Engineer: The target is a DUF4265 domain-containing protein from Mycolicibacterium, possibly a single domain of it: MTRERFDTLGPPPGTRPRGALPMRFEIDTDDEHSWPPANSETLWVLPEPEARTYRVLSIPVLADGIAVNDTVLGEFANDNLMFKGKITSGGHSTIRIFIDHQVEEGILTERIAAIISEVEAAGCTVRRSGWDLIVAVDIPTLDAYEHVYDDCLIPRGEAGELAVESACMTFDT

The starting nanobody is: QVQLVESGGGLVQAGGSLRLSCAASGFFFRGLYMAWYRQAPGKEREWVAAIDFFEGEIKYADSVKGRFTISRDNAKNTVYLQMNSLKPEDTAVYYCYVRLTRKYWGQGTQVTVSA

Computed backbone of the complex, before any changes:
């Protein structure tokens, strides 16, 4: 599997949500090794009535400490809307699933599909990044969190098939 | 829950060798960026060696090239730093580092090289 380097990871493909603006989140990268593979990520956000405030609509793949439905501060710089800080949590959490890609291609394809199906069955939403390595997950409730961990992440993690990173955890667990 | 535990540090004479280990617990697998850093007293933490996402990309700081070798045992979920021809200037606390989208550090292991 080949991973492609990007300067900016774009927003989710498909139709732009009505009224949404692209907001750029800067990503800390290790210059010597070009990881993560992008130095910024663009997410769809929706303007809020209070000045310079926005609600996050997209599941972050790389941005740290951010979840769907969070309220964030933004500022325009050179025609780009830039993330300037998180204001309040929207009650969702973000995790990232890193899938072991050093397996036979048919096995990898089947595992990715099964993991996505199990995550969605638990009540979560996924975002594919264009890299099979990373599946980003929006977790809307504590119940969904418990189900996805019990039914998917713990068993498959113990089997060595994946690793999980808590990018933004709003549940007291 | 990434946990990193370094071991293998100690006191050694100049010219000697040590092998550091970093065991990652839980959900660790091939293809992750892994590195060793070190911090000498009164100095900034500095990068020493890394295995990046692609298995063929191993890099070393100039000060350790030819003397240190980084390697990985995926079955044991462990990364190693073989340190040969040690010098007093290699004295430092050595830290294991893993990067997913977040940065993870071990607690460090002391290496002391006597003249």
């Amino acid at each position: 599997m080949t991973r492609e380097r990007f300067d900016t990871l774009g927003p989710p493909p498909g139709t732009r949500p009505r009224g949404a603006l692209p907001m750029r989140f800067e990503i800390d990268t290790d210059d010597e090794h070009s990881w993560p593979p992008a130095n910024s990520e663009t997410l769809w956000v929706l303007p809020e009535p209070e000045a310079r405030t926005y609600r996050v609509l997209s599941i972050p793949v790389l941005a740290d400490g951010i979840a769907v439905n969070d309220t964030v501060l933004g500022e325009f710089a050179n025609d780009n809307l830039m993330f300037k800080g998180k204001i309040t949590s929207g009650g969702h959490s973000t995790i990232r699933i890193f899938i072991d890609h050093q397996v036979e291609e048919g096995i990898l394809t089947e595992r990715i599909a099964a993991i996505i199906s199990e995550v969605e069955a638990a009540g979560c939403t996924v975002r594919r990044s264009g890299w099979d390595l990373i599946v980003a997950v929006d977790i809307p409730t504590l119940d969904a969190y418990e189900h996805v961990y019990d039914d998917c992440l713990i068993p498959r993690g113990e089997a060595g098939e994946l690793a999980v990173e808590s990018a933004c955890m709003t549940f007291d667990t | 829950q990434v946990q990193l535990v370094e071991s293998g540090g100690g006191l050694v004479q100049a010219g000697g060798s040590l092998r550091l280990s970093c065991a990652a617990s839980g959900f660790f697998f091939r293809g992750l960026y892994m590195a060793w850093y070190r911090q000498a007293p009164g100095k900034e933490r500095e990068w020493v060696a890394a295995i990046d996402f692609f298995e063929g990309e191993i890099k070393y700081a100039d000060s350790v090239k030819g003397r240190f070798t980084i390697s990985r045992d995926n079955a044991k979920n462990t990364v190693y730093l073989q340190m040969n021809s040690l010098k007093p200037e290699d004295t430092a606390v050595y830290y294991c580092y893993v990067r997913l989208t977040r940065k993870y550090w071990g607690q460090g292991t002391q290496v002391t090289v006597s003249a």

Analyst: However plausible they look, the structures and binding effects here are all predictions, with nothing measured.

Engineer: Numbering sequentially along each chain, what does T101I in the binder's CDR3 do?

Analyst: It is predicted to be beneficial and becomes the incumbent. Threonine hydrogen-bonds to target R96 and E165. Isoleucine gives up those side-chain bonds, keeps the backbone bond to E165 and the packing against R96 and F98, and adds P36 and L62. I infer that filling this largely nonpolar site more fully outweighs the lost bonds.

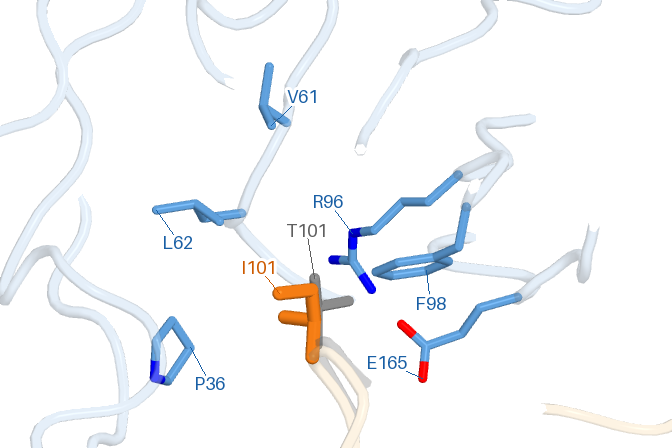
T101I near target P36, L62, R96, F98 and E165, with the old side chain gray, the new one orange and target residues blue. Throughout, dashed lines are the polar contacts of just the one model drawn; some don't hold up in repeat predictions, and the text doesn't count them.

Engineer: What about I101Q at the same position?

Analyst: The predicted effect is neutral, so isoleucine stays. Glutamine loses target P36 and F98 but still lies against L62 and R96, and it hydrogen-bonds to the L62 backbone. That bond may repay the lost packing, so the site seems to accept a polar group with enough reach.

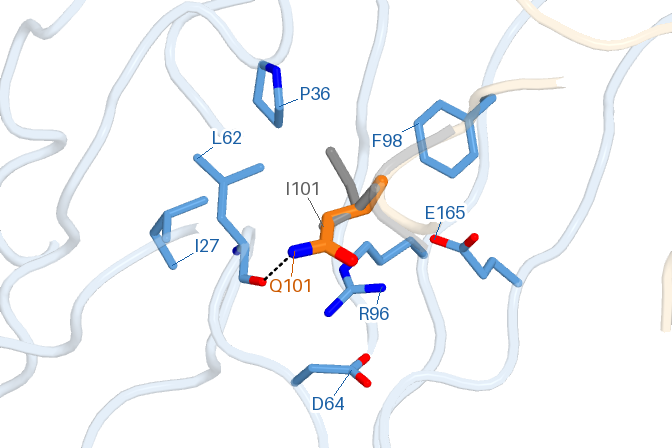
I101Q with target P36, L62, R96 and F98.

Engineer: And A50Y, in CDR2?

Analyst: Predicted affinity is essentially unchanged. Alanine only grazes target H33, whereas tyrosine rests against it. The ring fits, but the extra contact brings no evident advantage, and alanine is retained.

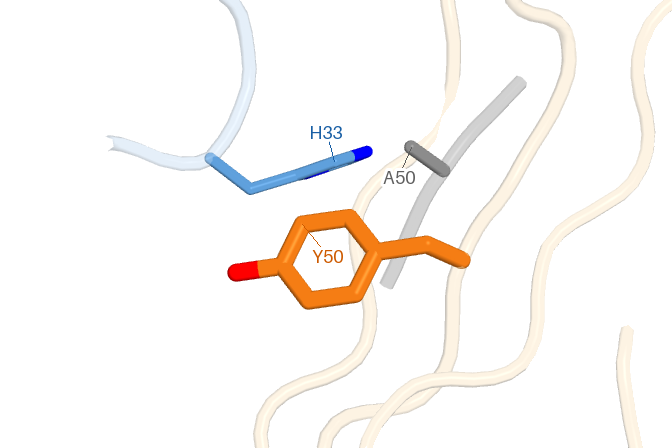
A50Y beside target H33.

Engineer: What happens when G56D puts a charge in CDR2?

Analyst: This swap is predicted to be neutral and is left out. Glycine has no steady contact with the target, and aspartate merely brushes its Q102. The carboxylate finds no charged partner on the target, which may be why it matters so little.

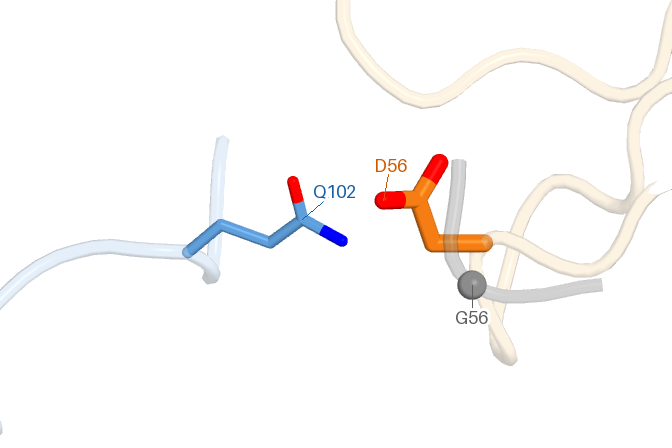
G56D near target Q102, with the old binder laid onto the new pose.

Engineer: How does F54V fare in that loop?

Analyst: Predicted affinity holds about level, and the incumbent stands. Phenylalanine lies against target M1, H101 and L133, while the smaller valine just skims M1 and Q102. Apparently the ring's packing contributes little.

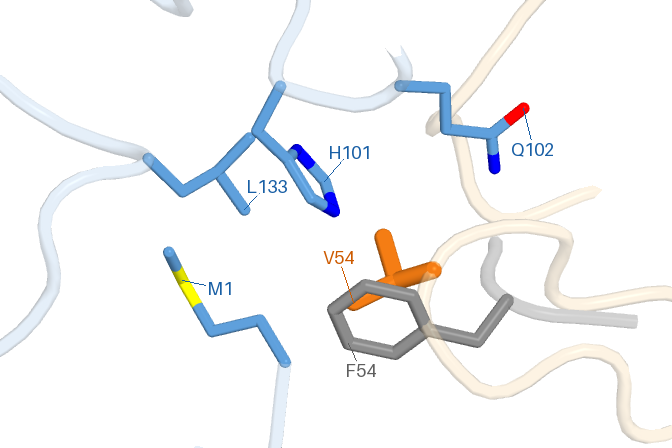
F54V with target M1, H101, Q102 and L133.

Engineer: What does removing a hydroxyl with Y104F in CDR3 do?

Analyst: The predicted effect is negative, so tyrosine stays. Its hydroxyl hydrogen-bonds to target E165, a bond phenylalanine cannot make, and the bare ring hardly reaches that residue. The bond from binder R30 to target Q102 also goes, but several neutral mutants lose that too, making the missing hydroxyl the likelier cause.

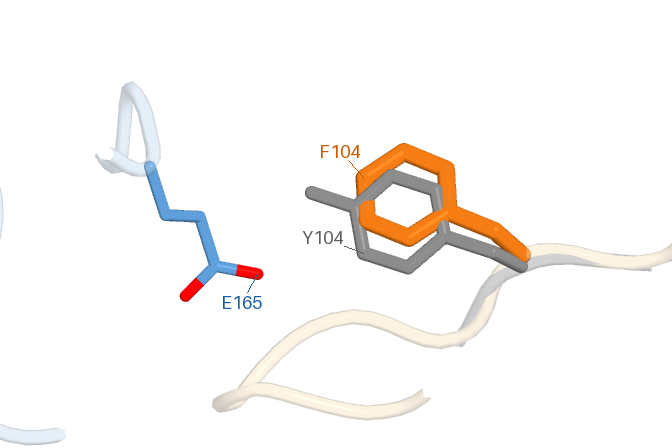
Y104F beside target E165.

Engineer: Over in CDR1, what about F27W?

Analyst: It is predicted to be neutral and isn't kept. Phenylalanine contacts target I154, and the larger tryptophan spreads across Y149, L153, I154, G157, L162 and V164. That looks like a good hydrophobic match, and the contacts don't explain why it yields no gain.

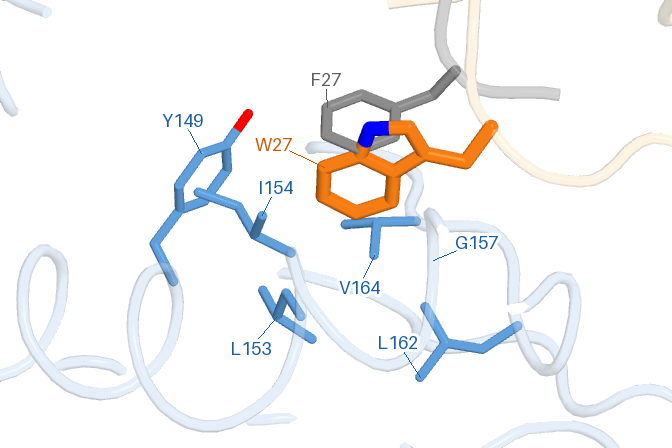
F27W among target Y149, L153, I154, G157, L162 and V164.

Engineer: And L100F, in CDR3?

Analyst: Predicted affinity barely moves, so leucine remains. Both residues hydrogen-bond through their backbone to target W35 and sit against F98 and E165, with phenylalanine also reaching A163. Either hydrophobic side chain seems able to cover this surface.

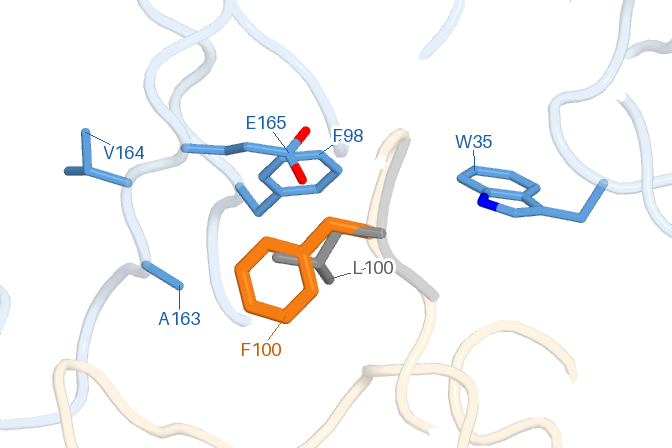
L100F with target W35, F98, A163 and E165.

Engineer: What comes of F29I in CDR1?

Analyst: The predicted effect is neutral, leaving the incumbent in place. Phenylalanine touches target A163, while isoleucine makes no lasting contact, and binder F27 also loses target I154. These contacts appear dispensable.

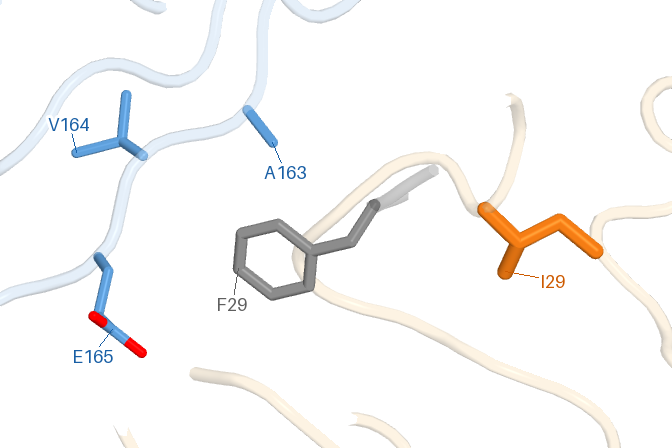
F29I near target A163, V164 and E165.

Engineer: How about a proline in that loop, L32P?

Analyst: Predicted affinity stays much the same, and the swap is set aside. Proline nestles against target W35 and F98 just as leucine does. Its ring restricts the backbone, but the loop seems to accommodate that about as well as it does leucine.

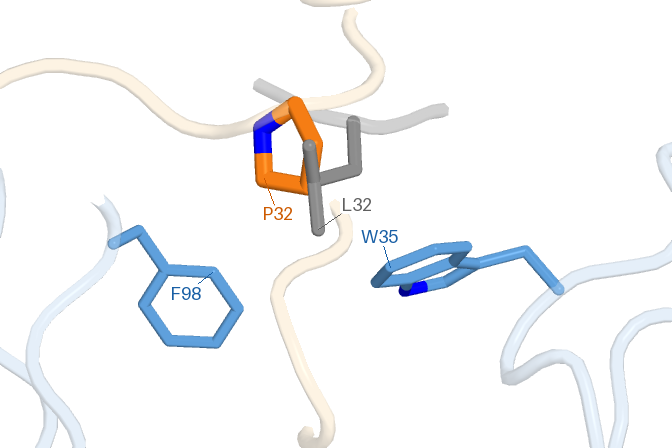
L32P with target W35 and F98.

Engineer: Back in CDR3, what does I101Y do?

Analyst: It is predicted to be deleterious, so isoleucine stays. Tyrosine keeps target P36, L62 and R96 and adds hydrogen bonds involving the L62 backbone and W35, but it loses F98. Nearby, binder Y97 loses its bond to target D30, and binder R99 its bond to the target D28 backbone. Since isoleucine and glutamine both fit, I suspect the bulky ring disturbs the loop's seating.

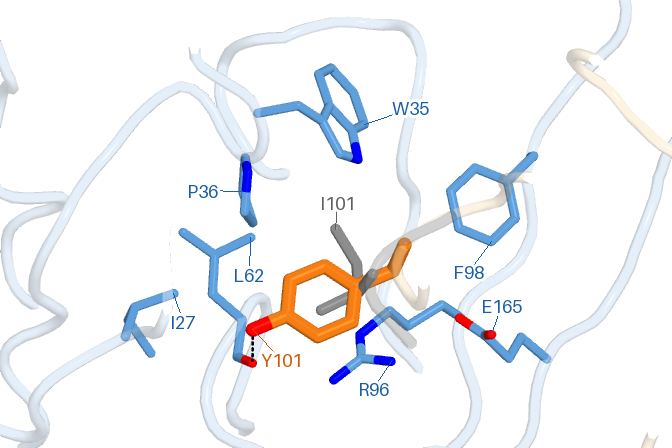
I101Y with target W35, P36, L62, R96 and F98.

Engineer: What if CDR2 takes a polar residue, with F54N?

Analyst: This is predicted to be neutral, and phenylalanine is retained. Asparagine trades the packing against target M1, H101 and L133 for glancing contact with M1, R3 and Q102. Together with the valine mutant, it suggests this position needs neither bulk nor hydrophobicity.

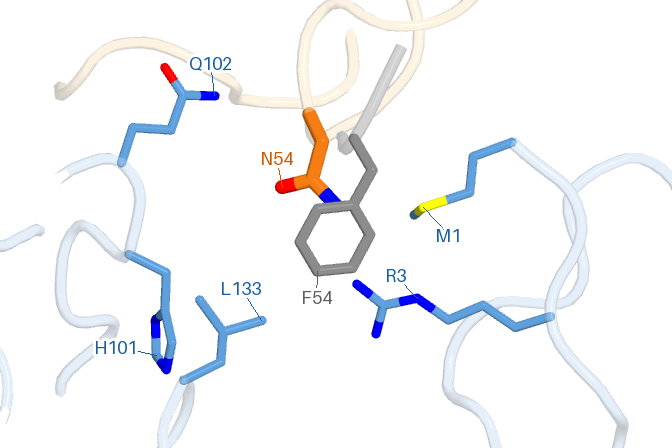
F54N near target M1, R3, H101, Q102 and L133.

Engineer: What about L32Y in CDR1?

Analyst: Predicted affinity increases, and this mutant, which also carries T101I, is the new incumbent. Tyrosine itself does less at the interface, only grazing target F98 where leucine lies against both W35 and F98. Its neighbours gain, though: binder F28 meets target I99, and binder Y33 contacts and hydrogen-bonds to target D30. Some packing by binder F27, L100 and I101 is lost. The benefit may be indirect, through a repositioned CDR1.

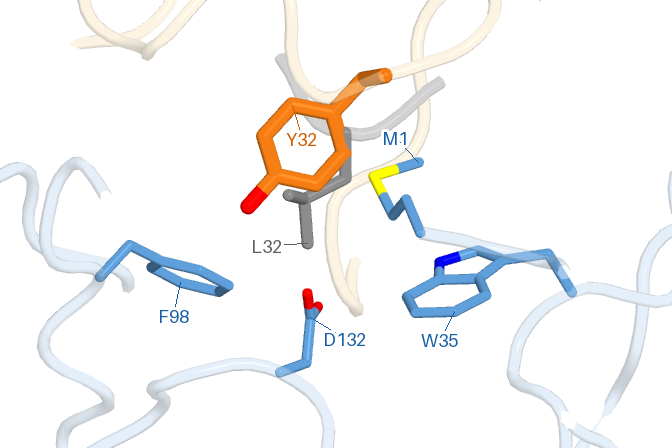
L32Y with target M1, W35, F98 and D132.

Engineer: On that background, how does R102N in CDR3 do?

Analyst: The predicted effect is positive, so it joins the incumbent. Arginine forms a salt bridge with target D64. Asparagine gives that up and hydrogen-bonds to target R96, while keeping the bonds to E165 and the S166 backbone. A short, neutral amide plausibly sits more comfortably beside the positive R96 than another positive charge does.

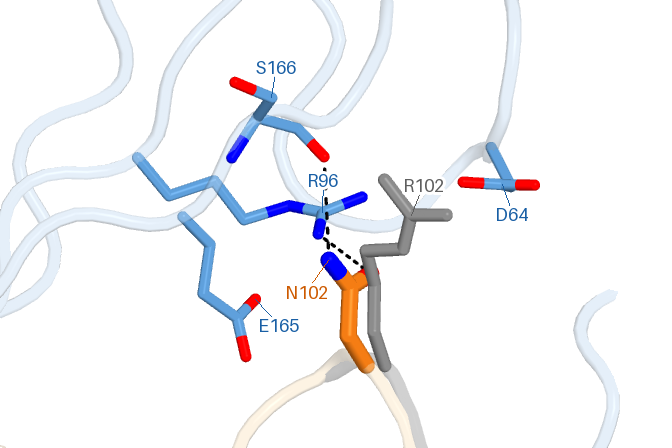
R102N with target D64, R96, E165 and S166.

Engineer: And Y32P in CDR1?

Analyst: Predicted affinity decreases, so tyrosine stays. Proline settles against target W35, whereas tyrosine only skims R3 and F98. However, binder F28 loses target F98 and I99, and binder Y33 loses its bond to target D30. This fits proline's earlier tie with leucine: neither seems to support the neighbouring contacts that accompany tyrosine.

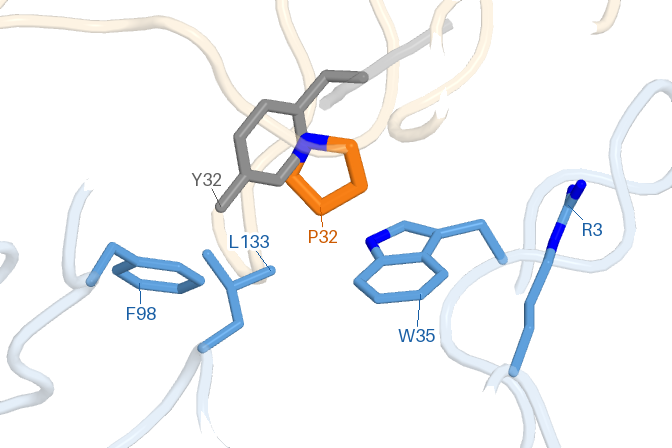
Y32P with target R3, W35, F98 and L133.

Engineer: What does F27L do in the same loop?

Analyst: It is predicted to be deleterious and is dropped. Both side chains scarcely reach target A163, so direct contact doesn't explain it. Elsewhere, binder Y33 loses its bond to target D30, and binder R99 its salt bridge with target D28. Since tryptophan is tolerated on an earlier background, an aromatic ring here may help hold the loops in place.

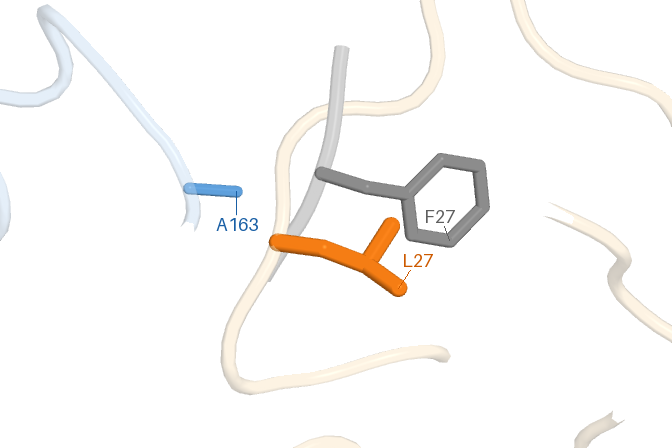
F27L near target A163.

Engineer: Which design comes out best overall?

Analyst: The one combining T101I, L32Y and R102N. It is predicted to bind far better than the start, although its modelled interface is only moderately confident. Its sequence is: QVQLVESGGGLVQAGGSLRLSCAASGFFFRGYYMAWYRQAPGKEREWVAAIDFFEGEIKYADSVKGRFTISRDNAKNTVYLQMNSLKPEDTAVYYCYVRLINKYWGQGTQVTVSA

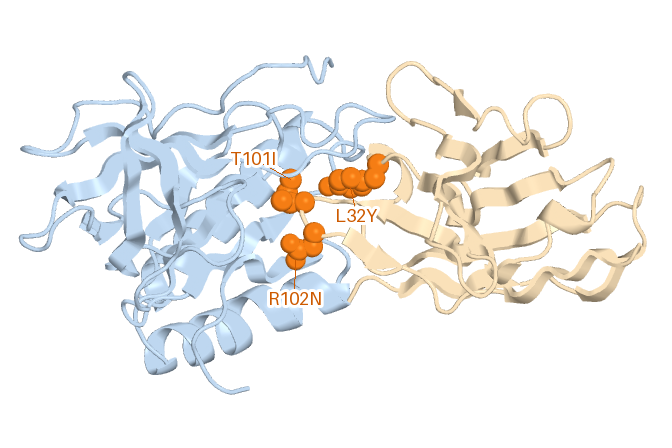
The final complex, with the target pale blue, the binder pale orange and side chains that differ from the start as orange spheres.

Engineer: So what does this target want from a binder?

Analyst: The predictions favor an interface carried mainly by CDR3. Binder R99 and K103 supply positive charge to target D28, with R99 and Y97 also engaging target D30. Binder position 100 accepts leucine or phenylalanine against target F98. Position 101 suits a medium-sized side chain that reaches target L62, either isoleucine or glutamine. At binder 102, asparagine bonding to target R96 is preferred over arginine, and 104 wants tyrosine's hydroxyl for target E165.

In CDR1, the predictions favor an aromatic residue at 27 and tyrosine at 32, apparently to support contacts such as binder F28 with target I99 and binder Y33 with target D30. Binder R30 adds a salt bridge to target D100. The swaps tried at binder 29, 50, 54 and 56 make little predicted difference. The ones to avoid are tyrosine at 101, phenylalanine at 104, leucine at 27 and proline in place of tyrosine at 32.